# Tuning a minibinder against a clostridial DUF3231 protein

The target is a DUF3231 family protein from Clostridia, or possibly one domain of it: MILKAIRSSITNDEIRSMWTGILKEAVETLDNYIKYLKLKGWLNIPPSYPHIPSGTNEKIDTGEAFFLWDHLAFRNDNIELTQHFYAYANDVDFKILLKEGLEETLKKQAKMLEKELRKFGIPLPVRPPNVIPSVENTHIMHDDNIFRQLFFGVQGAVIIHAHALLKSTTNDRIRKIFKDLLISEVNIQDNLILFGKFKGWLNPAPEYGTST

The starting design is a 74-residue minibinder: MKEELKEFLDSLDDEDRFYELSEAFFAAAYEARKDGGDLEAILELAKYYKENSDNRRYRNLYEFVEYYIERLRR

Predicted starting complex, target first:
Amino acid sequence: MILKAIRSSITNDEIRSMWTGILKEAVETLDNYIKYLKLKGWLNIPPSYPHIPSGTNEKIDTGEAFFLWDHLAFRNDNIELTQHFYAYANDVDFKILLKEGLEETLKKQAKMLEKELRKFGIPLPVRPPNVIPSVENTHIMHDDNIFRQLFFGVQGAVIIHAHALLKSTTNDRIRKIFKDLLISEVNIQDNLILFGKFKGWLNPAPEYGTST
Amino acid sequence: MKEELKEFLDSLDDEDRFYELSEAFFAAAYEARKDGGDLEAILELAKYYKENSDNRRYRNLYEFVEYYIERLRR
Repeated sequence: MILKAIRSSITNDEIRSMWTGILKEAVETLDNYIKYLKLKGWLNIPPSYPHIPSGTNEKIDTGEAFFLWDHLAFRNDNIELTQHFYAYANDVDFKILLKEGLEETLKKQAKMLEKELRKFGIPLPVRPPNVIPSVENTHIMHDDNIFRQLFFGVQGAVIIHAHALLKSTTNDRIRKIFKDLLISEVNIQDNLILFGKFKGWLNPAPEYGTST
Repeated sequence: MKEELKEFLDSLDDEDRFYELSEAFFAAAYEARKDGGDLEAILELAKYYKENSDNRRYRNLYEFVEYYIERLRR
């Protein structure tokens, strides 16, 4: 509901900011509620991920291990795609935004996730080939089309982070990783809405006054 | 407007199905290992779906299921 309201508030920055604030509070409340249920023994414990390296003092469940694996694979895909977007984009402001997202967000998140996978003895997912520049880069993509693909990808990532947060109940530190990824992605989504409205690359619904 | 809402609802259904499938695989493998069930059948099913899926996220899931089953056997 809250994520849906944020998506639906493209036109009104103040309403969207209100829903974003509500989301951040709800996520903190959810995290505290999970901790409380664990303390009381009222939460079913999913199966543990087996055979973690000796010297690791943390446990995770199999779902949490899969979420780390899936997120690294997903972020690696995002890195490859964003490198292509950067190569095709022409607008200087947009190239700066893409480069900043690539270097300061995606690559850093992938490195953090890789460290977590190694810590728990989870193999790294298969990376795409390291061919960053495609010889197919002669295809002309307009910047507004590139932007819309980026924007849809960020919306999808928000949902993926939210599911991992909700289902990461065994390890509080792993759940916090997904909480931080969700909040980061929602903030990026907000920045993209502002950027897209500034460039005229978003087409908000003219009469989107209903939040249903 | 209605098209945007439908697209959003469809994306939620796709994610729920993905995670339901993942949980089903993990539970089936765990129970088979625990109860002496047919872990090899589950492995072969994951391999089959991986080879026959055109969806990258689903192939990644099936690859993890293969790895999880190998780890359970240790």

The site centers on a target helix carrying Phe66, Trp69 and Asp70. Around it lie a helical stretch with His163 and Lys167, and loops around Pro50 and Pro123. The binder meets this surface mainly with its second and fourth helices.

All structures and outcomes here are model predictions, untested by experiment. Each round makes substitutions in the incumbent, the best binder so far, and they are kept only if the variant beats it.

## Round 1: Glu15Asp and Leu61Asp

Binder Glu15 rests against target Ile159 and His163, and Leu61 against target Phe66. Predicted affinity decreases sharply, and the variant cannot be placed reliably on the target. A carboxylate is probably a poor neighbor for the Phe66 ring, though shortening residue 15 may also cost something.

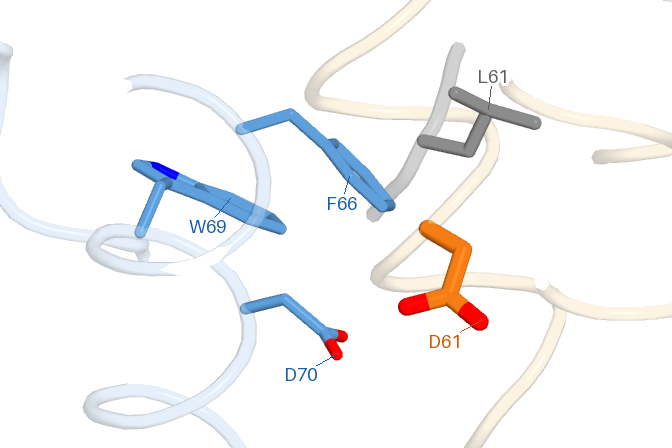
Leu61Asp near target Phe66, Trp69 and Asp70, with the old side chain gray, the new one orange and target residues blue. The close-ups each come from a single predicted structure, whose polar contacts are dashed; the discussion ignores those that don't recur across predictions.

## Round 2: Ser22Leu and Asn60Gln

In the binder, Ser22 grazes target Phe66, while the Asn60 backbone hydrogen-bonds to target Trp69. The pair brings a large decrease in predicted affinity. No dependable binding pose emerges. Both side chains grow, so crowding against the central helix is one possible cause.

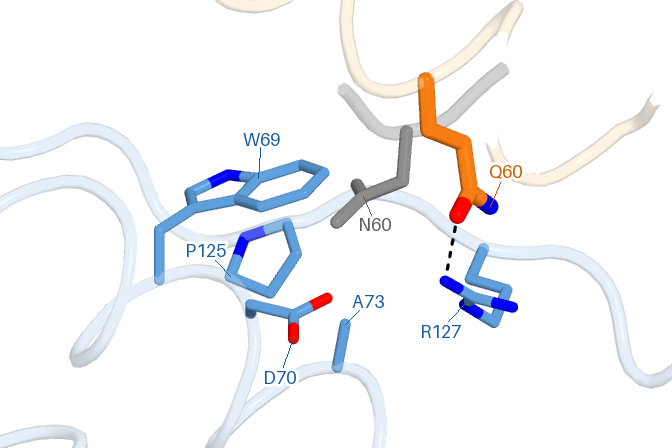
Asn60Gln with target Trp69, Asp70 and Ala73.

## Round 3: Asn60Asp and Phe64Asn

Asn60 changes together with binder Phe64, which lies against target Ala65, Phe66 and Trp69. Predicted affinity decreases steeply, leaving the pose uncertain. Asparagine probably cannot replace the ring's hydrophobic surface, and Asp60 would bring a negative charge near target Asp70.

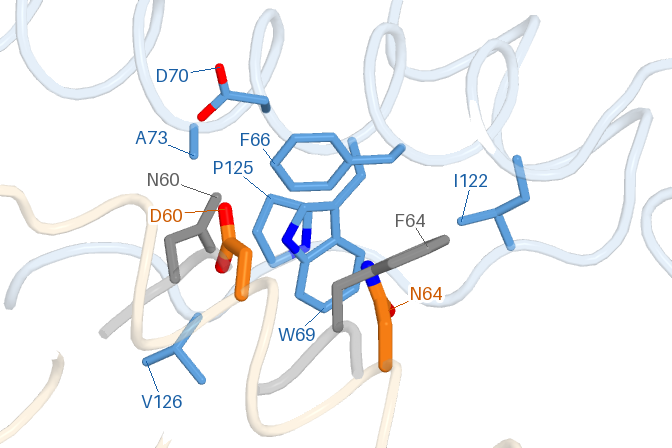
Phe64Asn and Asn60Asp, laid onto the incumbent's pose, near target Phe66, Trp69 and Asp70.

## Round 4: Phe64Met and Tyr68Trp

These substitutions replace Phe64 and binder Tyr68, which touches target Pro50 and Thr62. The result is a large decrease in predicted affinity, with no trustworthy complex. Flexible methionine and bulky tryptophan both offer hydrophobic surface, so the problem may be shape.

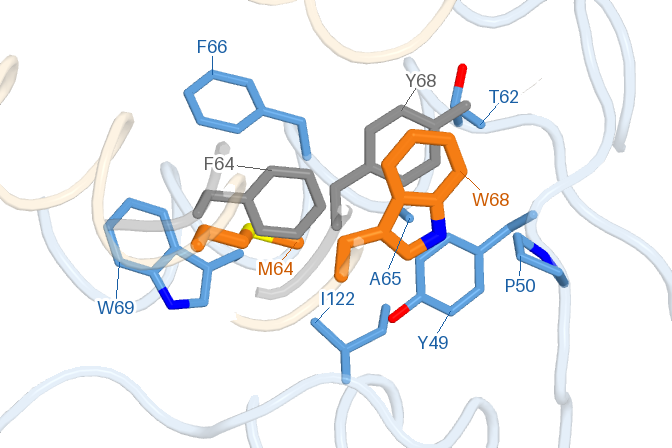
Phe64Met and Tyr68Trp among target Pro50, Thr62, Phe66 and Trp69.

## Round 5: Phe26Ser and Asn60Met

Binder Phe26 covers target Thr62 and Phe66, and Asn60 sits by target Trp69. Predicted affinity decreases greatly, and the binder finds no convincing placement. Serine gives up the ring's packing and methionine gives up a polar amide; either loss could be responsible.

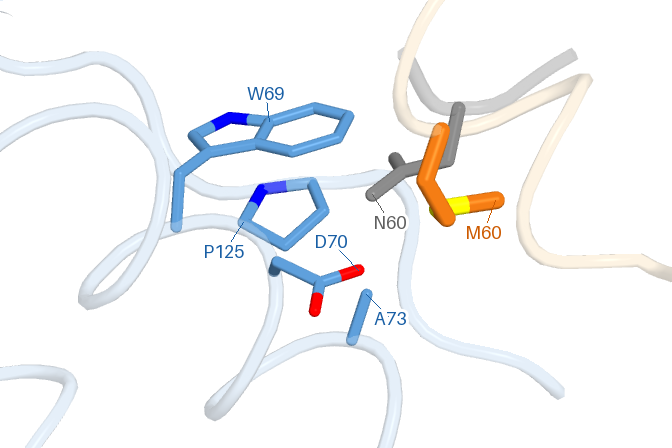
Asn60Met beside target Trp69, Asp70 and Ala73.

## Round 6: Arg56Pro and Arg59Met

Binder Arg56 forms a salt bridge with target Asp77, whereas Arg59 has no lasting contact with the target. Predicted affinity increases, and this variant becomes the incumbent.

The salt bridge is gone. Pro56 brushes target Arg127, and Met59 brushes Arg127 and Pro128. The binder shifts, bringing its Phe25 onto target Thr62 and Phe26 onto target Phe67, while its Arg33 hydrogen-bonds to the target Ser48 backbone. Some contact with target His51 is lost. Removing positive charge near Arg127 may ease repulsion and allow a better fit, but neither substitution can be credited alone.

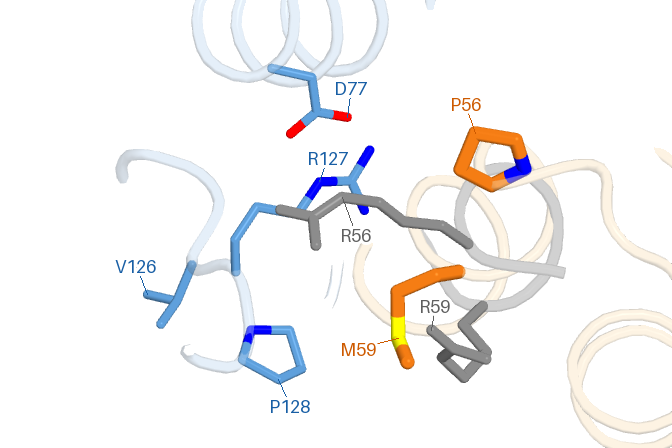
Arg56Pro and Arg59Met with target Asp77, Arg127 and Pro128.

## Round 7: Glu23Gln and Leu72Val

Binder Glu23 makes a salt bridge with target Lys167, and Leu72 only skims target Pro50. A large decrease in predicted affinity follows. Gln23 still hydrogen-bonds to the lysine and Val72 still skims the proline, but binder Phe26 leaves target Thr62. A neutral amide may be a weak substitute for the charge pair.

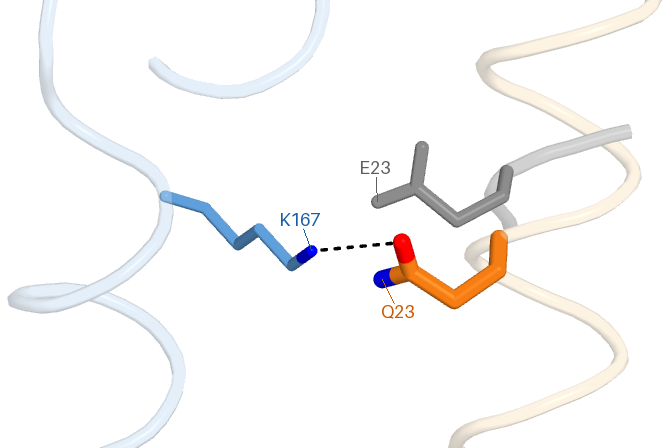
Glu23Gln facing target Lys167.

## Round 8: Glu23Trp and Arg33Asn

This pair replaces Glu23, the partner of target Lys167, and binder Arg33, which reaches the target Ser48 backbone. Predicted affinity decreases sharply. Trp23 lies against target Pro46 and Lys167, while Asn33 makes no stable contact. Binder Glu20 takes up a salt bridge with Lys167, but Phe25 and Phe26 lose packing on the target's central helix, suggesting a poorer overall fit.

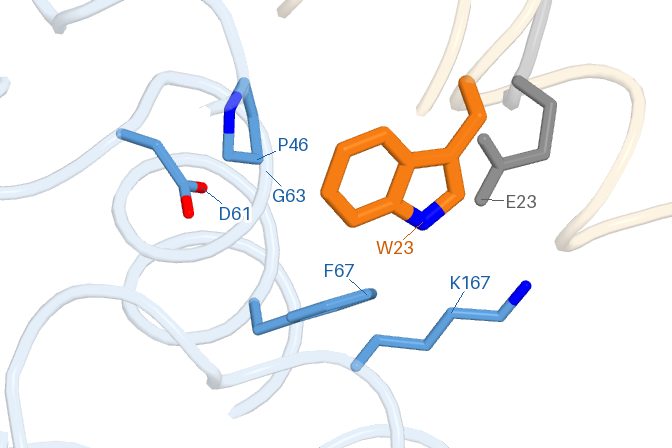
Glu23Trp near target Pro46, Phe67 and Lys167.

## Round 9: Tyr19Leu and Asn60Gln

Binder Tyr19 touches target Phe67 and His163. In the incumbent, Asn60 hydrogen-bonds to target Asp70 and Arg127 as well as Trp69. Predicted affinity decreases by a wide margin.

Leu19 keeps only His163. Gln60 retains the backbone bond to Trp69 and touches target Ala73, but loses the bonds to Asp70 and Arg127. Its extra methylene may carry the amide past those partners.

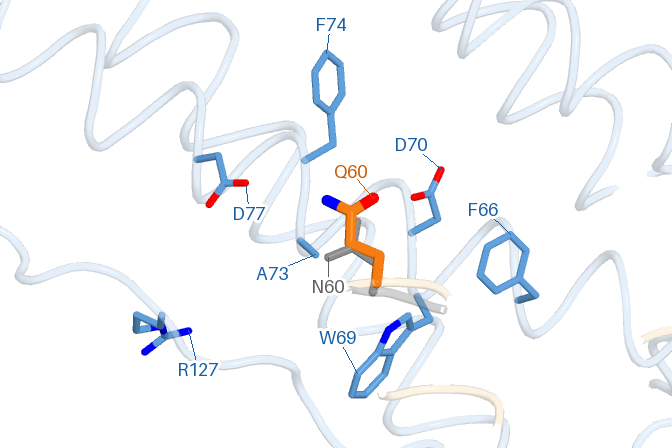
Asn60Gln among target Trp69, Asp70, Ala73 and Arg127.

## Round 10: Tyr30Ala and Arg71Pro

Binder Tyr30 leans on target Pro47. Arg71 lies along target Tyr49, Pro50 and His51, and hydrogen-bonds to the backbones of Pro50, His51 and Gly121. Predicted affinity is essentially unchanged, so the incumbent stays.

Ala30 still reaches Pro47. Pro71 touches only His51, which gains a hydrogen bond from the binder Tyr68 backbone. The arginine's many bonds seem to contribute little overall.

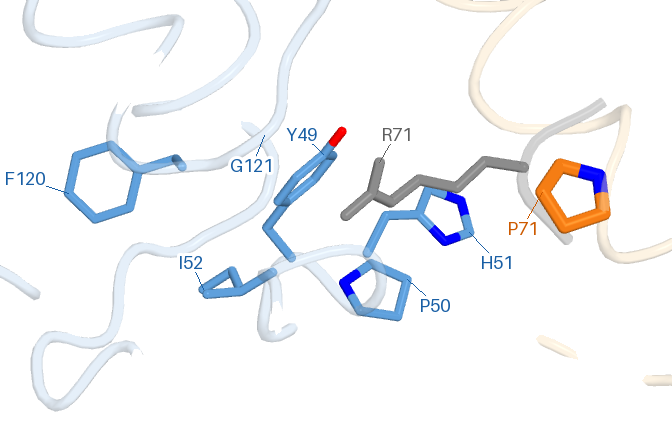
Arg71Pro beside target Tyr49, Pro50, His51 and Gly121.

## Round 11: Phe26Leu and Leu61Met

Binder Phe26 now spans target Thr62, Gly63, Phe66 and Phe67, with Leu61 also on Phe66. Here predicted affinity decreases. Leu26 just grazes Thr62, and Met61 has no persistent target contact. Both are hydrophobic, yet both let go of Phe66, which plausibly explains the loss.

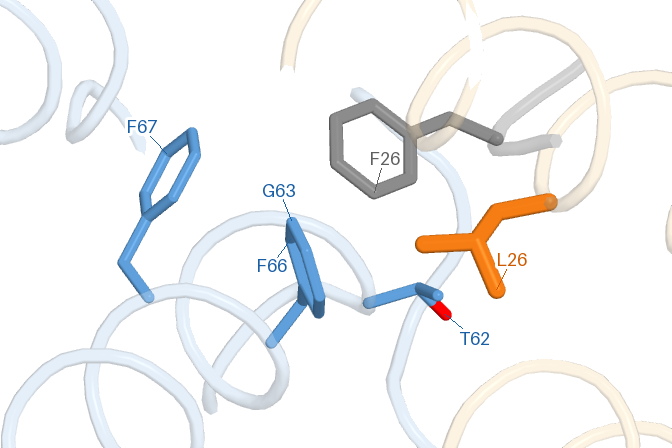
Phe26Leu against target Thr62, Gly63, Phe66 and Phe67.

## Round 12: Phe64Trp and Tyr67Thr

Binder Phe64 nestles among target Tyr49, Ala65, Phe66 and Trp69. Binder Tyr67 rests on target Pro123 and hydrogen-bonds to the Gly121 backbone. The variant shows a steep decrease in predicted affinity and no reliable pose. Tryptophan may overfill the space that phenylalanine fits, and threonine may be too short to reach the loop.

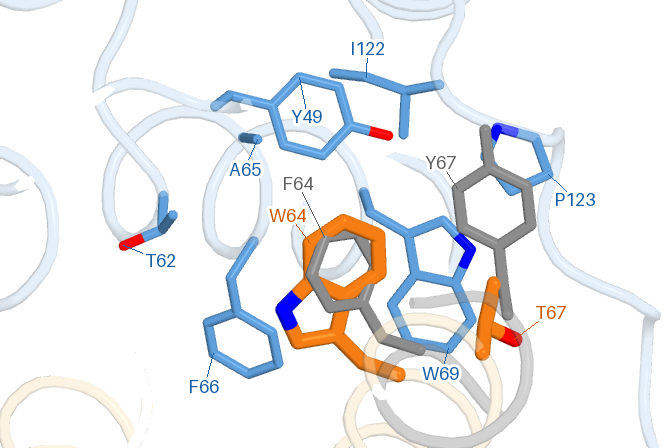
Phe64Trp and Tyr67Thr near target Tyr49, Phe66, Trp69 and Pro123.

## Round 13: Phe26Gln and Arg71Met

The substitutions fall on binder Phe26, over the target's central helix, and Arg71, along the target's Pro50 loop. Predicted affinity holds about level, and neither is kept.

Gln26 touches only target Gly63. Met71 preserves the packing on target Tyr49, Pro50 and His51 without the hydrogen bonds. A gain at 71 might offset a loss at 26, or the ring may be less necessary than it looks; the contacts cannot say which.

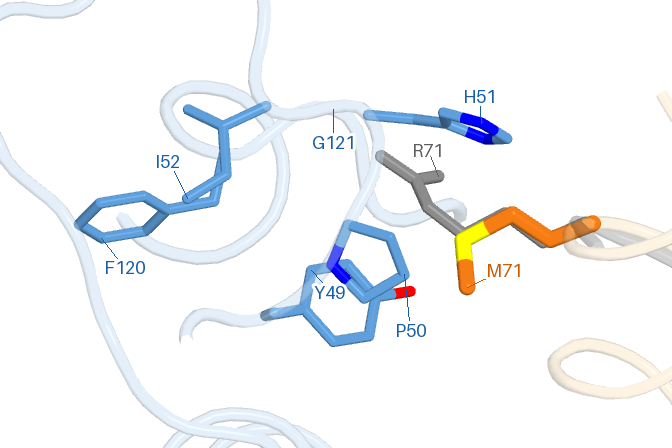
Arg71Met alongside target Tyr49, Pro50 and His51.

## Round 14: Leu61Glu and Glu63Leu

Binder Leu61 contacts target Phe66, and Glu63 lies against target Trp69. With their side chains exchanged, predicted affinity decreases heavily and the pose becomes unreliable. As in round 1, a carboxylate beside Phe66 is a likely culprit, although Leu63 may share the blame.

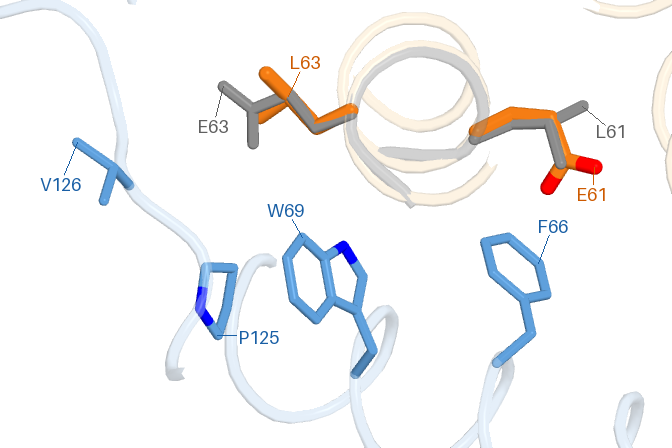
Glu63Leu and Leu61Glu, laid onto the incumbent's pose, with target Phe66, Trp69 and Val126.

## Round 15: Ser22Ala and Phe26Asn

Binder Ser22 lightly touches target Phe66 and Phe67, both of which Phe26 also contacts. Predicted affinity undergoes a large decrease. Ala22 brushes Phe66, and Asn26 makes only glancing contact with target Pro47, Thr62 and Gly63. Lost packing may contribute, but Gln26 also lost much of it, so the contacts do not fully explain the drop.

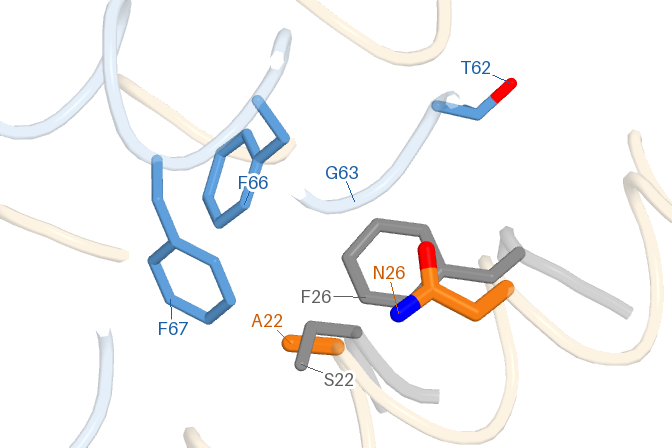
Phe26Asn and Ser22Ala near target Thr62, Gly63, Phe66 and Phe67.

## Round 16: Glu63Gln and Arg71Leu

Binder Glu63 sits on target Trp69, while Arg71 both packs along the target's Pro50 loop and hydrogen-bonds to it. The pair increases predicted affinity and is carried into the new incumbent.

Gln63 keeps Trp69 and adds a hydrogen bond to the target Val126 backbone; unlike glutamate, its side chain can donate such a bond. Leu71 lies against target Tyr49, Pro50 and His51, with its own backbone bonded to His51. Binder Tyr67 loses its bond to target Gly121. Leucine may supply the useful packing without confining a charge, though the two effects cannot be separated.

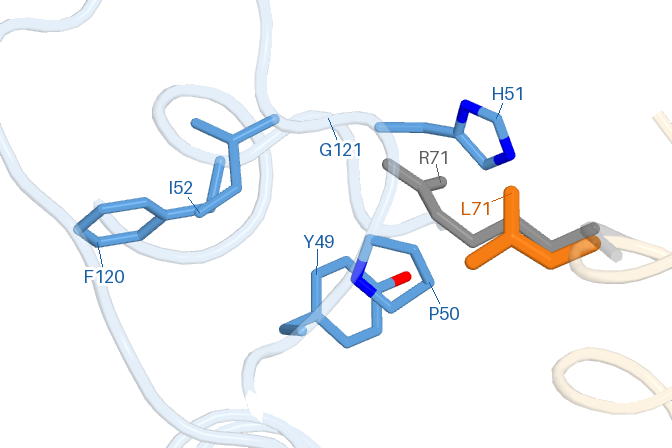
Arg71Leu with target Tyr49, Pro50 and His51.

## Round 17: Glu23Gln and Tyr67His

Binder Glu23 pairs with target Lys167, and Tyr67 rests on target Pro123. Predicted affinity decreases. Gln23 merely touches the lysine, while His67 keeps Pro123 and hydrogen-bonds to target Tyr49. Binder Asp16 and Glu20 gain polar contacts with target His163 and Lys167, respectively, but Phe25 and Phe26 lose packing. As in round 8, Glu20 seems unable to stand in for Glu23.

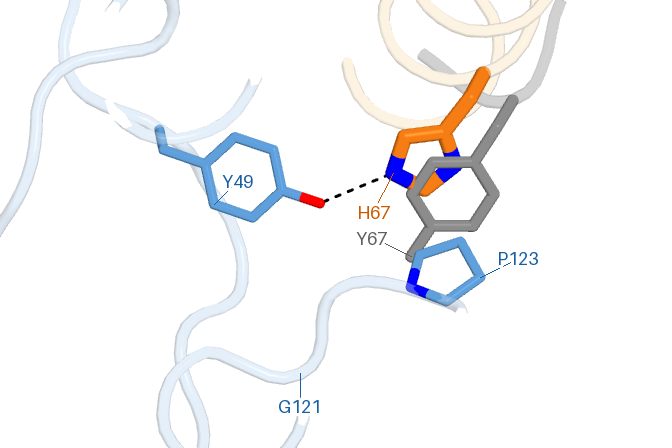
Tyr67His among target Tyr49, Gly121 and Pro123.

## Round 18: Leu12Ile and Asn60His

Binder Leu12 is in a loop with no regular target contact, while Asn60 links target Trp69, Asp70 and Arg127. The decrease in predicted affinity is large.

Ile12 also stays clear of the target. His60 touches target Trp69 and Ala73 and bonds to Asp70, but loses the other hydrogen bonds. The binder shifts, and its Phe25, Phe26 and Phe64 all give up some packing. The imidazole is probably too bulky here.

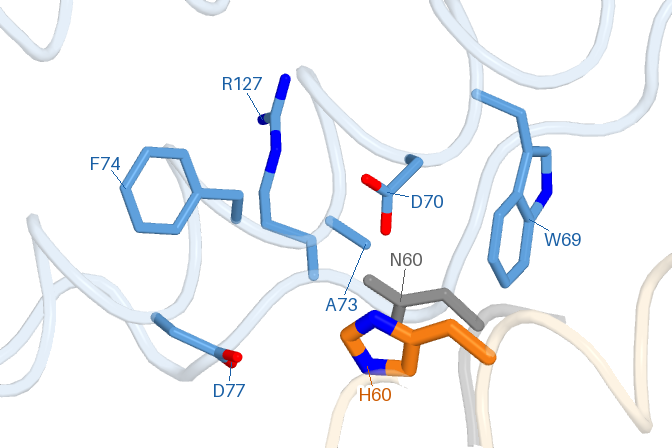
Asn60His near target Trp69, Asp70, Ala73 and Arg127.

## What this target wants from a binder

The best design comes from round 16 and carries Arg56Pro, Arg59Met, Glu63Gln and Arg71Leu. Its interface is modelled with confidence, and its predicted affinity is far above that of the start.

Its sequence is: MKEELKEFLDSLDDEDRFYELSEAFFAAAYEARKDGGDLEAILELAKYYKENSDNPRYMNLYQFVEYYIELLRR

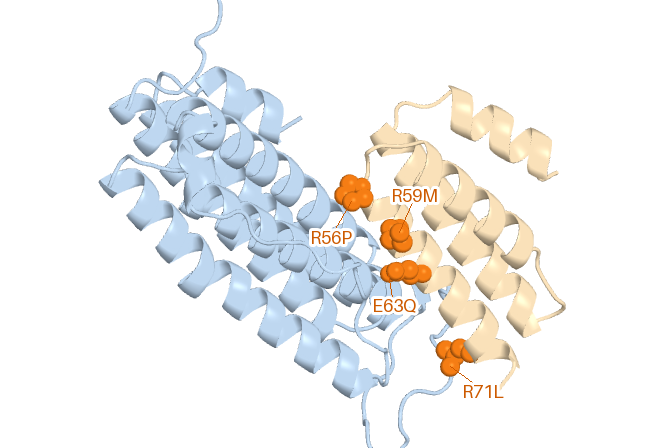
The final complex, with the target pale blue, the binder pale orange and side chains that differ from the start as orange spheres.

Because substitutions came in pairs, the preference at any one position is an inference. The predictions favor a hydrophobic cluster around target Phe66, made by binder Phe18, Phe26, Leu61 and Phe64. Phenylalanine at 64 and leucine at 61 fare best, and phenylalanine is the safer choice at 26, although glutamine was tolerated alongside Met71. Binder Tyr19, Tyr67 and Tyr68 extend this surface to target Phe67, Pro123 and Pro50, respectively.

Among the binder's polar positions, the predictions favor compact Asn60 by target Asp70 and Arg127, negative Glu23 opposite target Lys167, and neutral Gln63 by the target Val126 backbone. Binder Arg57 retains a salt bridge with target Asp70, though it was never varied. Uncharged residues appear to suit positions 56 and 59, and a nonpolar side chain such as leucine suits 71.

The predictions argue against acids at 61, very small polar residues at 26, removing the charge at 23, and altering the size or chemistry of Asn60 or Phe64.